# Reading an antibody interface on a small bacterial domain

The surface covered here is one face of a helix, flanked by a strand and a few loop residues. The helix face mixes acidic side chains with nonpolar ones, while the strand edge and nearby loop add lysines and exposed backbone. The target is a DUF4160 domain-containing protein from Bacteria, and the binder is an antibody Fv, made of a heavy chain (H:) and a light chain (L:).

Everything below, structures and outcomes alike, comes from computer models; no experiment has checked any of it.

Target: MPEVLRKQGFTFYFFSDEHLPIHIHVRKGDGEARFEFTNDGKVELKRSVNMKVSELKTAQILAEAYQDEIIDEWVKYFNK

Starting binder: VH: QVQLVQSGAEVRKPGASVTVSCKTSGYSSRSLSVVWVRQAPGQGLEWMGVIRLSNGRSYFAQKFKGRVTLTRDTSTSTVFMELSSLRSDDTAIYYCARRFINVDDDEPLSLEDFWGQGTLVTVSS VL: DIVMTQSPLSLPVTPGEAASISCRSSQSLLSGSVIIRLDWYLQKPGQSPQLLIYLADNRATGVPHRFSGSGSGTEFTLKISRVEAEDVGVYYCMQSSGLRTFGQGTKVEIK

The predicted pose of the binder on its target:
Amino acid sequence: MPEVLRKQGFTFYFFSDEHLPIHIHVRKGDGEARFEFTNDGKVELKRSVNMKVSELKTAQILAEAYQDEIIDEWVKYFNK
Amino acid sequence: QVQLVQSGAEVRKPGASVTVSCKTSGYSSRSLSVVWVRQAPGQGLEWMGVIRLSNGRSYFAQKFKGRVTLTRDTSTSTVFMELSSLRSDDTAIYYCARRFINVDDDEPLSLEDFWGQGTLVTVSS
Amino acid sequence: DIVMTQSPLSLPVTPGEAASISCRSSQSLLSGSVIIRLDWYLQKPGQSPQLLIYLADNRATGVPHRFSGSGSGTEFTLKISRVEAEDVGVYYCMQSSGLRTFGQGTKVEIK
């Protein structure tokens, strides 16, 4: 699973075989979440397990802050 | 310190167009988009639209679709808001704003906005 | 569009007094998420707006702890525990769950 980014104790990564819409998995400790990137420039939480609301807010903010880098890595990884 | 500096006041007749510029200066940090908000005299804030700096995509409030265009010049760190088919009720102060996120691992995650000084656009016959 | 309705529209206060401003959305801001896209802004007299609270209950950088946000669903509150003279101005809520919309504003002033 390619790791895209580590920040604030969160690891952002892709699974090896992903489908649209563009999305990112995030891990912190035993917590997991998945965010999707929408065409209107938002990041939407789609699933979470063992992640506090405060952690989800932080992860969302980080996904939004690094949205361009994450999308660029998605295109590079899955279009090659 | 981040600053957003807007172009000066404008006067236009009904039916004309106006362009307001918004230039960012200061240290770099994570910045996502530039939003545009206006405020008619004695009235509240009205969200107009947003431009994503990385790709130039724009999204607008329904009221302004078809009349507002947002563009960017990344070489000068400047965004432009053009409002066309002006009416007298478009008289307002127009603001640009950027949201900055401090993502340093040594610091708590923090978020703040920076706003331009506002640009008065007056539409009168 | 999601309509945001603030109450009260005018709030005279005595310095040191607590203040409470409410904001109601025409639809739930929880649609499909536990993350609430609701922000609070202050516009001091003659100034540009400034962010106070983001995502319902997080203070923006440099915002004093006397400001707090709460709420969920369609009901949201901004509280000022002890109003200071510098807190006068107009307070706005804004949602970004859909295309962004502001409330009408609440004018806080010293009586």
């Amino acid at each position: 699973m390619p790791e895209v980014l580590r920040k604030q104790g969160f690891t952002f990564y892709f699974f090896s075989d992903e489908h649209l819409p563009i999305h990112i998995h995030v891990r912190k400790g035993d917590g997991e979440a998945r965010f999707e990137f929408t065409n209107d420039g938002k990041v939407e939480l789609k699933r979470s397990v063992n992640m506090k609301v405060s952690e989800l807010k932080t992860a969302q903010i980080l996904a939004e802050a690094y949205q361009d880098e994450i999308i660029d890595e998605w295109v590079k990884y899955f279009n090659k | 310190q981040v600053q957003l500096v807007q172009s000066g006041a404008e006067v236009r007749k009904p039916g004309a167009s106006v362009t307001v510029s918004c230039k960012t200066s200061g240290y770099s940090s994570r910045s996502l988009s530039v939003v545009w908000v206006r405020q008619a005299p004695g009235q509240g804030l009205e969200w107009m639209g947003v431009i994503r700096l990385s790709n130039g995509r724009s999204y607008f409030a329904q009221k302004f679709k078809g009349r507002v265009t947002l563009t960017r010049d990344t070489s000068t760190s400047t965004v432009f808001m053009e409002l066309s088919s002006l009416r007298s009720d478009d008289t307002a102060i127009y603001y640009c704003a950027r949201r900055f996120i401090n993502v340093d691992d040594d610091e708590p995650l923090s978020l703040e906005d920076f706003w331009g000084q506002g640009t008065l656009v007056t539409v009168s016959s | 569009d999601i309509v945001m309705t603030q109450s009260p529209l005018s709030l005279p206060v005595t310095p040191g007094e607590a203040a409470s401003i409410s904001c109601r959305s025409s639809q739930s801001l929880l649609s499909g998420s536990v993350i609430i896209r609701l922000d609070w802004y202050l516009q001091k007299p003659g100034q540009s707006p400034q962010l106070l609270i983001y995502l319902a209950d997080n203070r923006a950088t440099g915002v004093p702890h006397r400001f707090s946000g709460s709420g969920s669903g369609t009901e949201f509150t901004l509280k000022i525990s002890r109003v200071e003279a510098e807190d006068v101005g107009v307070y706005y809520c804004m949602q970004s769950s859909g295309l962004r919309t502001f409330g009408q504003g609440t004018k806080v002033e010293i009586k």

Residues with a prefix belong to the binder, and those without one to the target. Numbers simply count along each chain shown. On the target helix, I61, L62 and A65 provide nonpolar surface, while E64, D68, E69 and D72 carry negative charge. K42 and L45 lie on the strand, with N39 and D40 in the loop before it. Each trial is compared with the reference, the best design so far.

## Trial 1: H:Y59->F and L:G32->S

What happens when a heavy-chain CDR2 tyrosine loses its hydroxyl and a light-chain CDR1 glycine gains a small polar side chain? The modelled interface holds level, and the reference stays as it was. H:Y59 rests against N39 and D40, and its side chain hydrogen-bonds to their backbone. H:F59 keeps the packing but not the hydrogen bonds. L:G32 has no lasting contact, and L:S32 only comes near L45. The aromatic ring may matter more here than the hydroxyl.

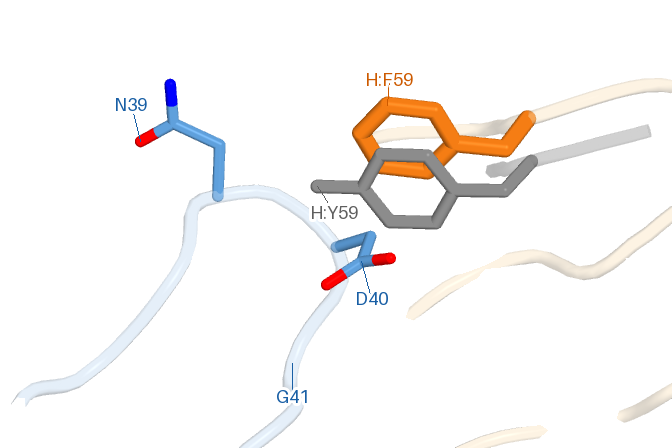
Close-up of H:Y59->F near N39, D40 and G41, with the old side chain gray, the new one orange and the target's residues blue. Dashes in these pictures mark polar contacts in a single prediction; only those that persist from model to model count as bonds in the text.

## Trial 2: H:N55->S and L:R37->Y

Can a shorter polar residue in heavy CDR2 and an aromatic one in light CDR1 serve this surface? The pair ranks better than the reference and replaces it. H:N55 has no lasting target contact, whereas H:S55 hydrogen-bonds to D68 and packs against it. L:R37 forms a salt bridge with E64 and a hydrogen bond to the backbone of V43. L:Y37 gives up the salt bridge, bonds to Q60 and to the backbone of V43 and L45, and packs against Q60. Tyrosine's mix of ring and hydroxyl may suit this mixed patch, though the two changes are not separated.

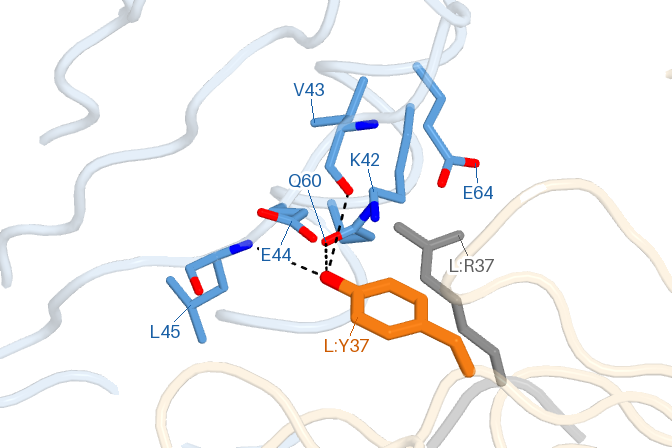
Close-up of L:R37->Y beside K42, V43, E44, L45, Q60 and E64.

## Trial 3: H:L109->A and L:I35->F

What if a heavy CDR3 leucine shrinks while a light CDR1 isoleucine becomes a larger aromatic? By the score, this version is inferior, so the reference stands. H:L109 packs against T58 and I61; H:A109 reaches only I61. L:I35 already touches L45, L56 and Q60, and L:F35 adds the target's own F35 and K57. The wider contact of L:F35 does not rescue the design. Alanine's smaller nonpolar surface is a likely part of the loss, but the pairing leaves the blame shared.

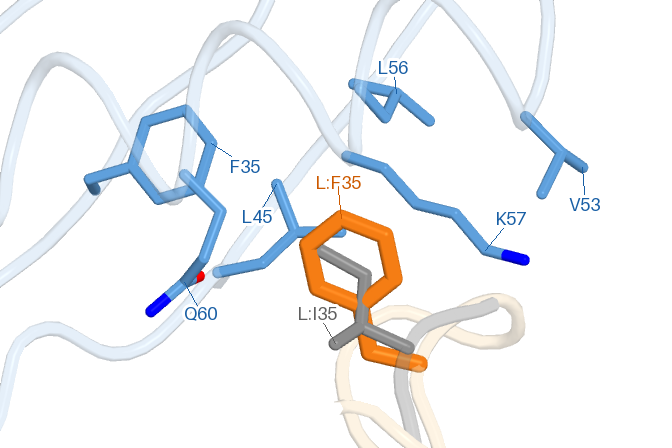
Close-up of L:I35->F among the target's F35, L45, V53, L56, K57 and Q60.

## Trial 4: H:L109->Y and L:V34->T

Does the same CDR3 position accept a large aromatic, with a light CDR1 valine turned polar alongside it? The modelled interface deteriorates, and the reference is kept. H:Y109 loses the leucine's hold on T58 and I61, while L:T34 still packs against V53 and L56 as the valine did. The binder also shifts on the target, and H:I101 lets go of I61. Tyrosine is probably too bulky for the leucine's place, although the shift blurs the cause.

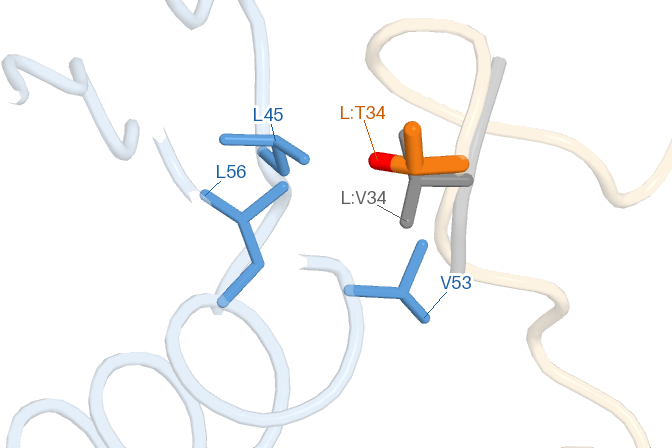
Close-up of L:V34->T facing L45, V53 and L56.

## Trial 5: H:L109->P and H:L111->F

How does heavy CDR3 fare with a proline at 109 and a phenylalanine at 111? Predicted affinity is lower, and the reference remains. Yet H:P109 keeps T58 and I61 and adds L62, while H:F111 still packs against I61, as H:L111 did. Nearby, H:I101 trades I61 for E64, and L:L55 loses I61. These contacts do not clearly explain the drop, nor do they show which change is responsible.

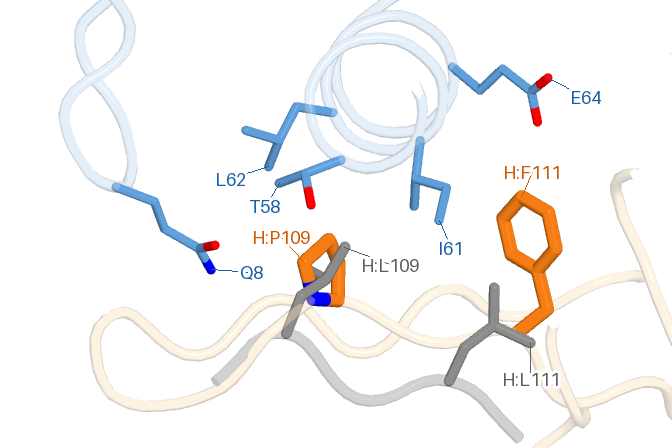
Close-up of H:L109->P and H:L111->F near Q8, T58, I61, L62 and E64.

## Trial 6: H:R30->P and L:L55->F

Can heavy CDR1 do without its arginine while light CDR2 takes on an aromatic? This design is superior by the score and becomes the new reference. H:R30 packs against Y66 and forms a salt bridge with E69; H:P30 keeps only the Y66 contact. L:L55 touches K57 and I61, and L:F55 stays on I61 alone. Around them, H:S31 and H:V103 now meet A65. Phenylalanine may offer I61 a broader nonpolar partner, but the contacts do not settle how the gain divides between the two changes.

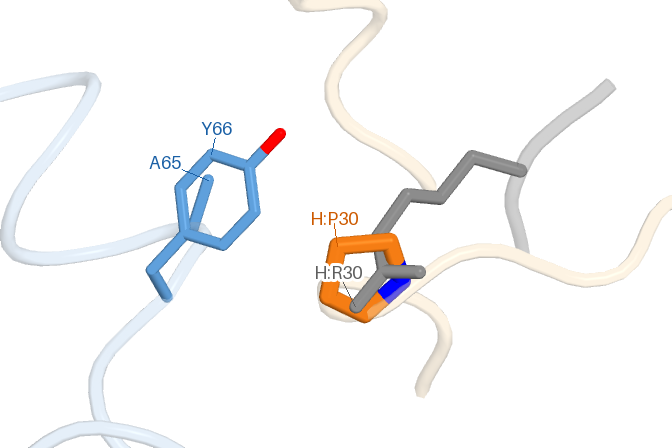
Close-up of H:R30->P at A65 and Y66, with the old binder laid onto the new pose.

## Trial 7: H:S31->E and L:Y37->R

What does charge do at two places close to E64, one in each chain? The pair is predicted to bind worse, so the reference stays. H:S31 packs against A65, while H:E31 only skims E64 and A65. L:Y37, which in this reference hydrogen-bonds to E64 and packs against it, gives way to an arginine that forms a salt bridge with the same residue. H:R52 also loses its hydrogen bond to the backbone of E64. Placing a negative glutamate near the negative E64 is probably unfavorable, though the arginine may share the cost.

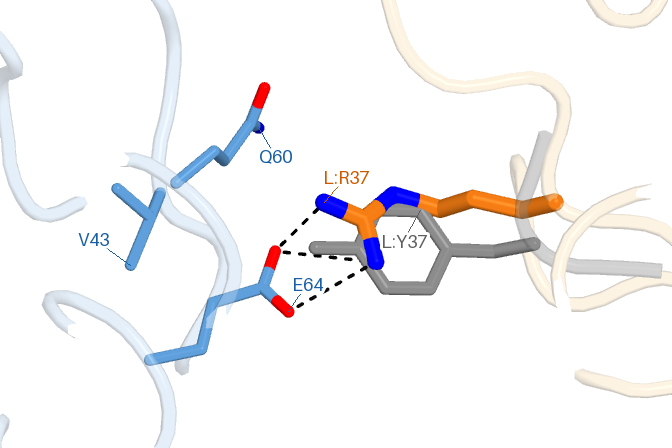
Close-up of L:Y37->R near V43, Q60 and E64.

## Trial 8: H:D113->E and L:L99->G

What if an acidic residue at the end of heavy CDR3 grows slightly and a light CDR3 leucine loses its side chain? The modelled interface improves, and this design is carried forward as the reference. Position H:113 has no lasting target contact with either residue. L:L99 packs against D40, whereas L:G99 forms a hydrogen bond to K42 through its own backbone. Its neighbor L:R100 now bonds to the backbone of D40 and packs against K42, despite their like charges. Glycine may simply leave the arginine more room.

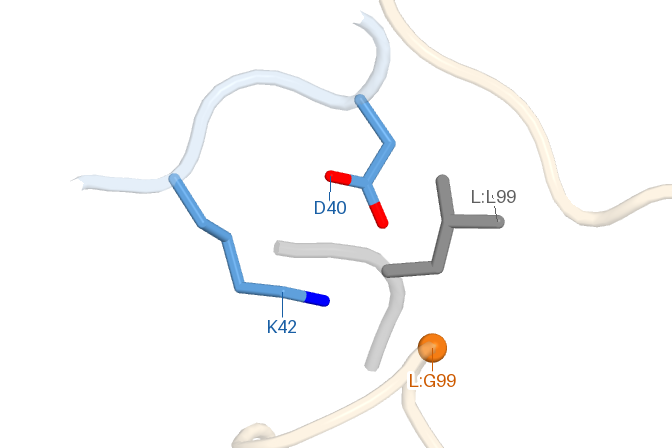
Close-up of L:L99->G by D40 and K42.

## Trial 9: L:I36->T and L:G99->L

Can leucine return to L:99 while a light CDR1 isoleucine becomes threonine? The result ranks far worse, and the reference is unchanged. L:L99 makes no lasting contact here, the backbone bond to K42 goes, and L:R100 loses its bond to the backbone of D40. Position L:36 touches nothing on the target before or after. Leucine's bulk may again crowd the arginine, but the size of the fall could also owe something to L:T36, whose effect the contacts cannot show.

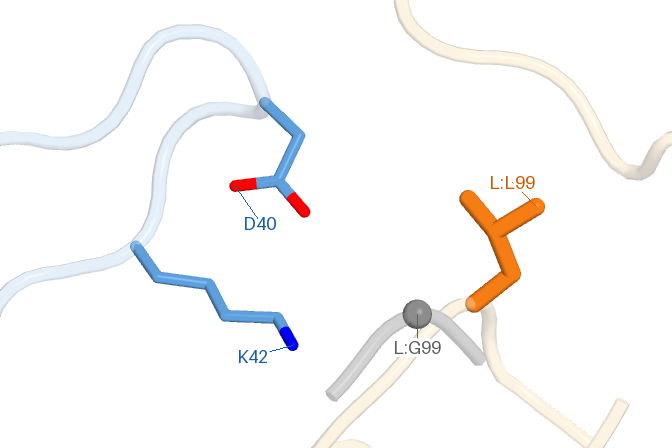
Close-up of L:G99->L by D40 and K42.

## Trial 10: H:S31->W and L:G99->D

Would a large aromatic over A65 and an acidic residue near K42 be useful? By the score the pair is inferior, and the reference holds. H:W31 still packs against A65, much as H:S31 does. L:D99 gets only a glancing approach to K42; L:G98 picks up a backbone hydrogen bond to that lysine, but L:R100 stops packing against it. Opposite charge alone does not seem to make up for the contacts lost around L:99, and the tryptophan may contribute to the decline.

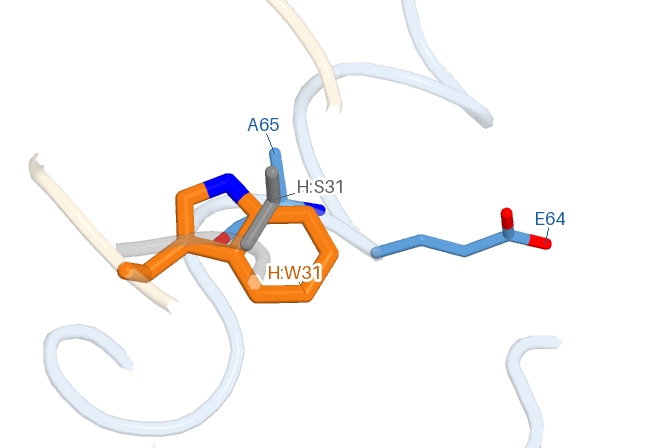
Close-up of H:S31->W at E64 and A65.

## Trial 11: H:L109->P and L:G98->S

How does proline at H:109 behave with H:L111 left in place, and with a serine at L:98? The design ranks about even, so the reference stays. H:P109 again covers T58, I61 and L62. L:S98, like the glycine before it, has only a marginal contact with K42. H:I101 gains E64 and A65, while H:V103 loses A65 and its backbone bond to Q8. These gains and losses may roughly cancel.

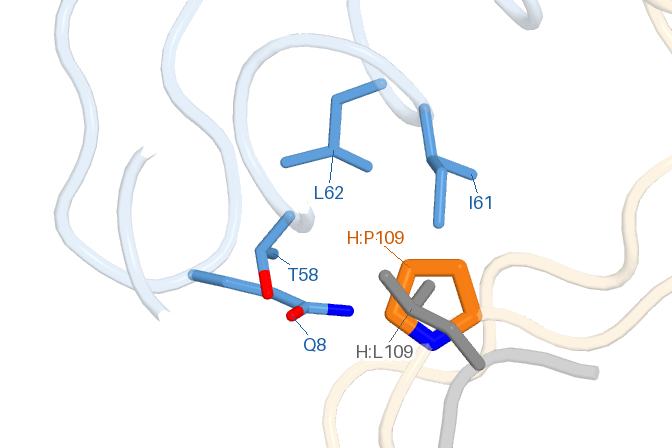
Close-up of H:L109->P near Q8, T58, I61 and L62.

## Trial 12: H:Y59->K and L:S96->G

Can a long, charged chain stand in for the tyrosine at H:59, with a light CDR3 serine trimmed to glycine? The modelled interface deteriorates, and the reference is retained. H:Y59 packs against N39, D40 and G41. H:K59 swaps that for a hydrogen bond to the backbone of D40. L:S96 is only marginally in contact with K42, and L:G96 is out of reach. H:S54 also loses its bond to D68. Lysine has no aromatic ring to cover the loop, a plausible reason for the drop.

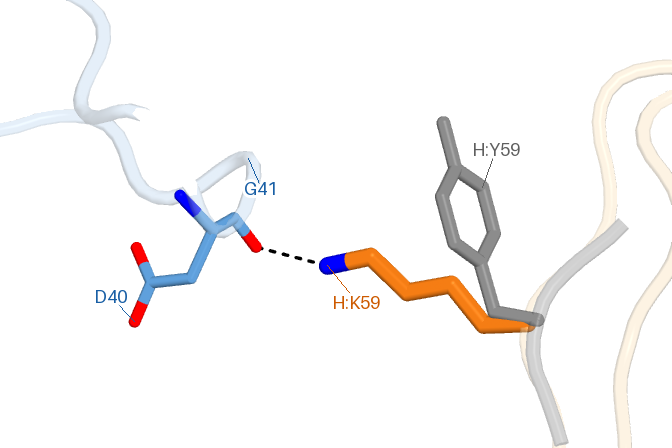
Close-up of H:Y59->K at D40 and G41, with the old binder laid onto the new pose.

## Trial 13: H:Y59->N and H:I101->V

What about a small polar residue at H:59, alongside a slightly shorter nonpolar one at H:101? Predicted affinity is far lower, and the reference survives. H:N59 bonds to the backbone of D40 but no longer packs on the loop. H:V101 actually sits more firmly on I61 and A65 than the isoleucine did. Elsewhere, H:V103 loses L62 and its backbone bond to Q8. The missing aromatic surface at H:59 is the likelier culprit, though the trial cannot prove it.

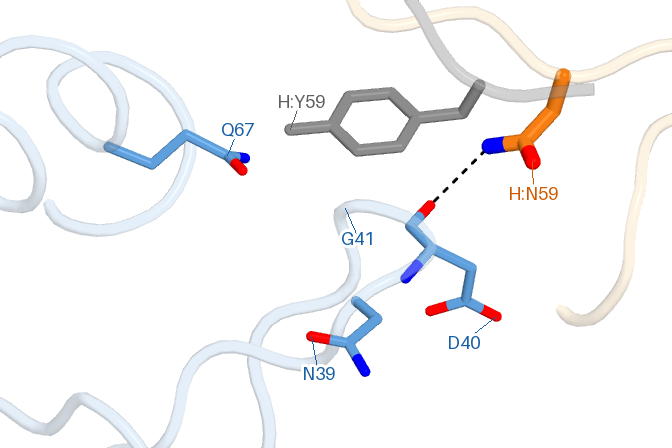
Close-up of H:Y59->N near N39, D40, G41 and Q67.

## Trial 14: H:R57->K and L:Y37->G

Is positive charge enough at H:57, and is a side chain needed at L:37? Together these changes rank far worse, leaving the reference in place. H:R57 forms salt bridges with D68 and D72 and packs against I71; H:K57 holds none of them. L:Y37 bonds to E64 and packs against it, and L:G37 has nothing to offer in return. Both positions lose their whole contact, which probably explains the size of the fall, but not each one's share.

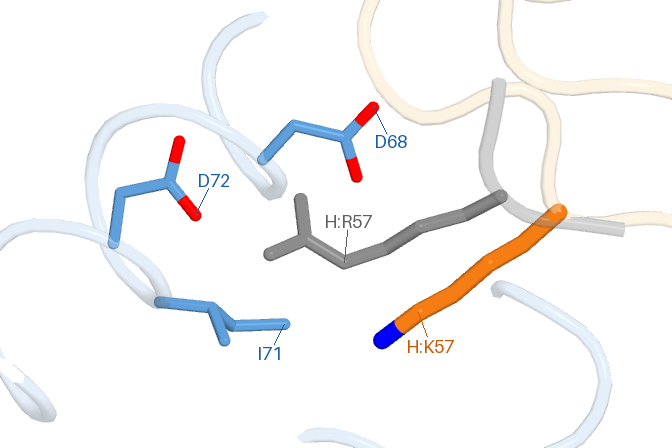
Close-up of H:R57->K beside D68, I71 and D72.

## Trial 15: H:S55->N and H:V103->A

What follows from bringing asparagine back at H:55 and trimming a heavy CDR3 valine? The modelled interface becomes far worse, and the reference stays. H:S55 bonds to D68 and packs against it, while H:N55 merely approaches D72. H:V103 packs against L62, A65 and Y66; H:A103 keeps Y66, adds K7 and retains the backbone bond to Q8. The binder shifts as well. Alanine's smaller nonpolar surface may weaken the grip on the helix, with the lost D68 contact adding to it.

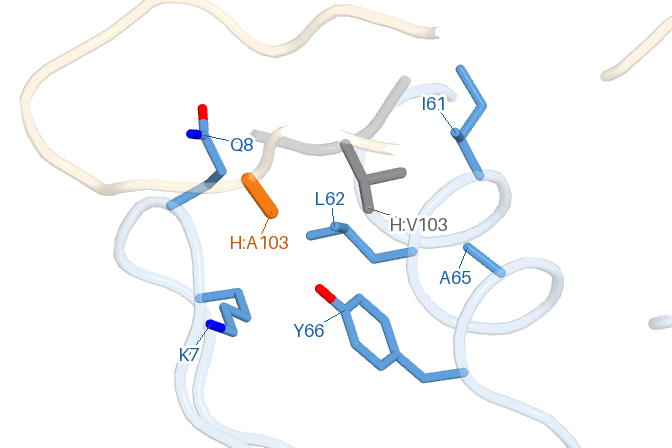
Close-up of H:V103->A among K7, Q8, I61, L62, A65 and Y66.

## Trial 16: H:Y59->F and L:I35->L

Does removing the hydroxyl at H:59 look different when L:35 changes from isoleucine to leucine? The pair is predicted to bind worse, and the reference is kept. H:F59 touches the same N39, D40 and G41, and L:L35 the same K57, Q60 and I61. The one listed loss is H:V103's contact with A65. The contacts at the changed positions therefore leave the result unexplained.

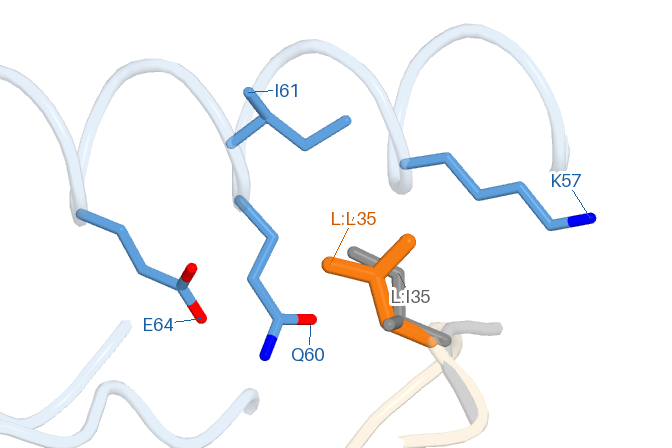
Close-up of L:I35->L at K57, Q60, I61 and E64.

## Trial 17: H:D105->V and H:L109->I

Can heavy CDR3 swap an acidic residue for a nonpolar one while its leucine becomes isoleucine? The score barely separates this design from the reference, which stays. H:D105 lies at the fringe of K7 and Q8, and H:V105 at the fringe of Q8 alone. H:I109 keeps I61 but exchanges T58 for L62. H:I101 gains A65 as H:V103 loses its backbone bond to Q8. Isoleucine is similar to leucine in size and polarity, which may be why little changes.

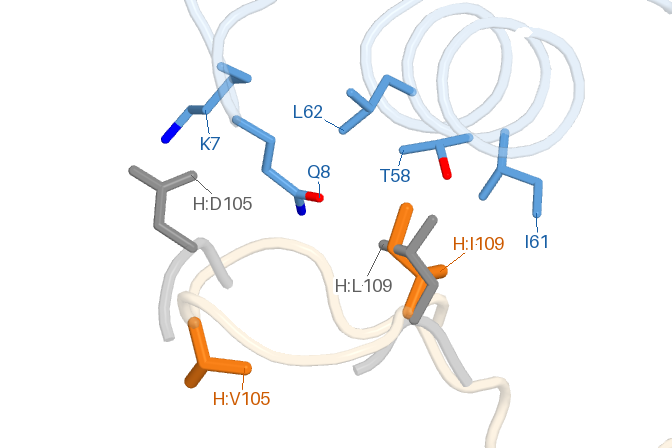
Close-up of H:L109->I and H:D105->V near K7, Q8, T58, I61 and L62.

## The best design

The design from trial 8 is the overall best, ranking far better than the start. It carries H:R30->P, H:N55->S, H:D113->E, L:R37->Y, L:L55->F and L:L99->G.

Final binder: VH: QVQLVQSGAEVRKPGASVTVSCKTSGYSSPSLSVVWVRQAPGQGLEWMGVIRLSSGRSYFAQKFKGRVTLTRDTSTSTVFMELSSLRSDDTAIYYCARRFINVDDDEPLSLEEFWGQGTLVTVSS VL: DIVMTQSPLSLPVTPGEAASISCRSSQSLLSGSVIIYLDWYLQKPGQSPQLLIYFADNRATGVPHRFSGSGSGTEFTLKISRVEAEDVGVYYCMQSSGGRTFGQGTKVEIK

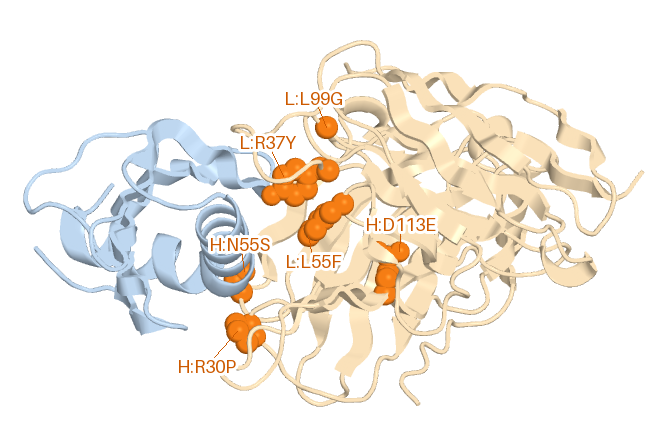
The whole final complex, with the target pale blue, the binder pale orange and the side chains that differ from the start shown as orange spheres.

## What this target wants from a binder

The predictions favor a heavy chain that meets the helix with both charge and nonpolar surface. H:R57 faces D68 and D72, and lysine looks like a poor substitute, though it was tried only alongside L:Y37->G. H:R52 and H:S54 also reach the acidic side of the helix, but neither was varied. At H:55, serine is favored over asparagine, always with a second change in play.

For the nonpolar patch, H:V103 appears to need more than alanine's bulk. H:109 suits a mid-sized nonpolar residue: leucine, isoleucine and proline can rank alike, while alanine and tyrosine both appear in weaker designs. H:31 seems best kept small and uncharged. At H:59, an aromatic ring over N39, D40 and G41 looks more valuable than a lone hydrogen bond to D40.

On the light chain, tyrosine at L:37 is favored over arginine or glycine near E64, and isoleucine at L:35 over phenylalanine or leucine, with paired changes clouding each case. Glycine at L:99 goes with the better designs, with L:R100 reaching D40 beside it. H:P30 and L:F55 arrived together and were never tested apart, so their separate worth remains open.

The things to avoid, as far as these models show, are added negative charge near E64, side chains at L:99, and trading broad packing for a single polar contact.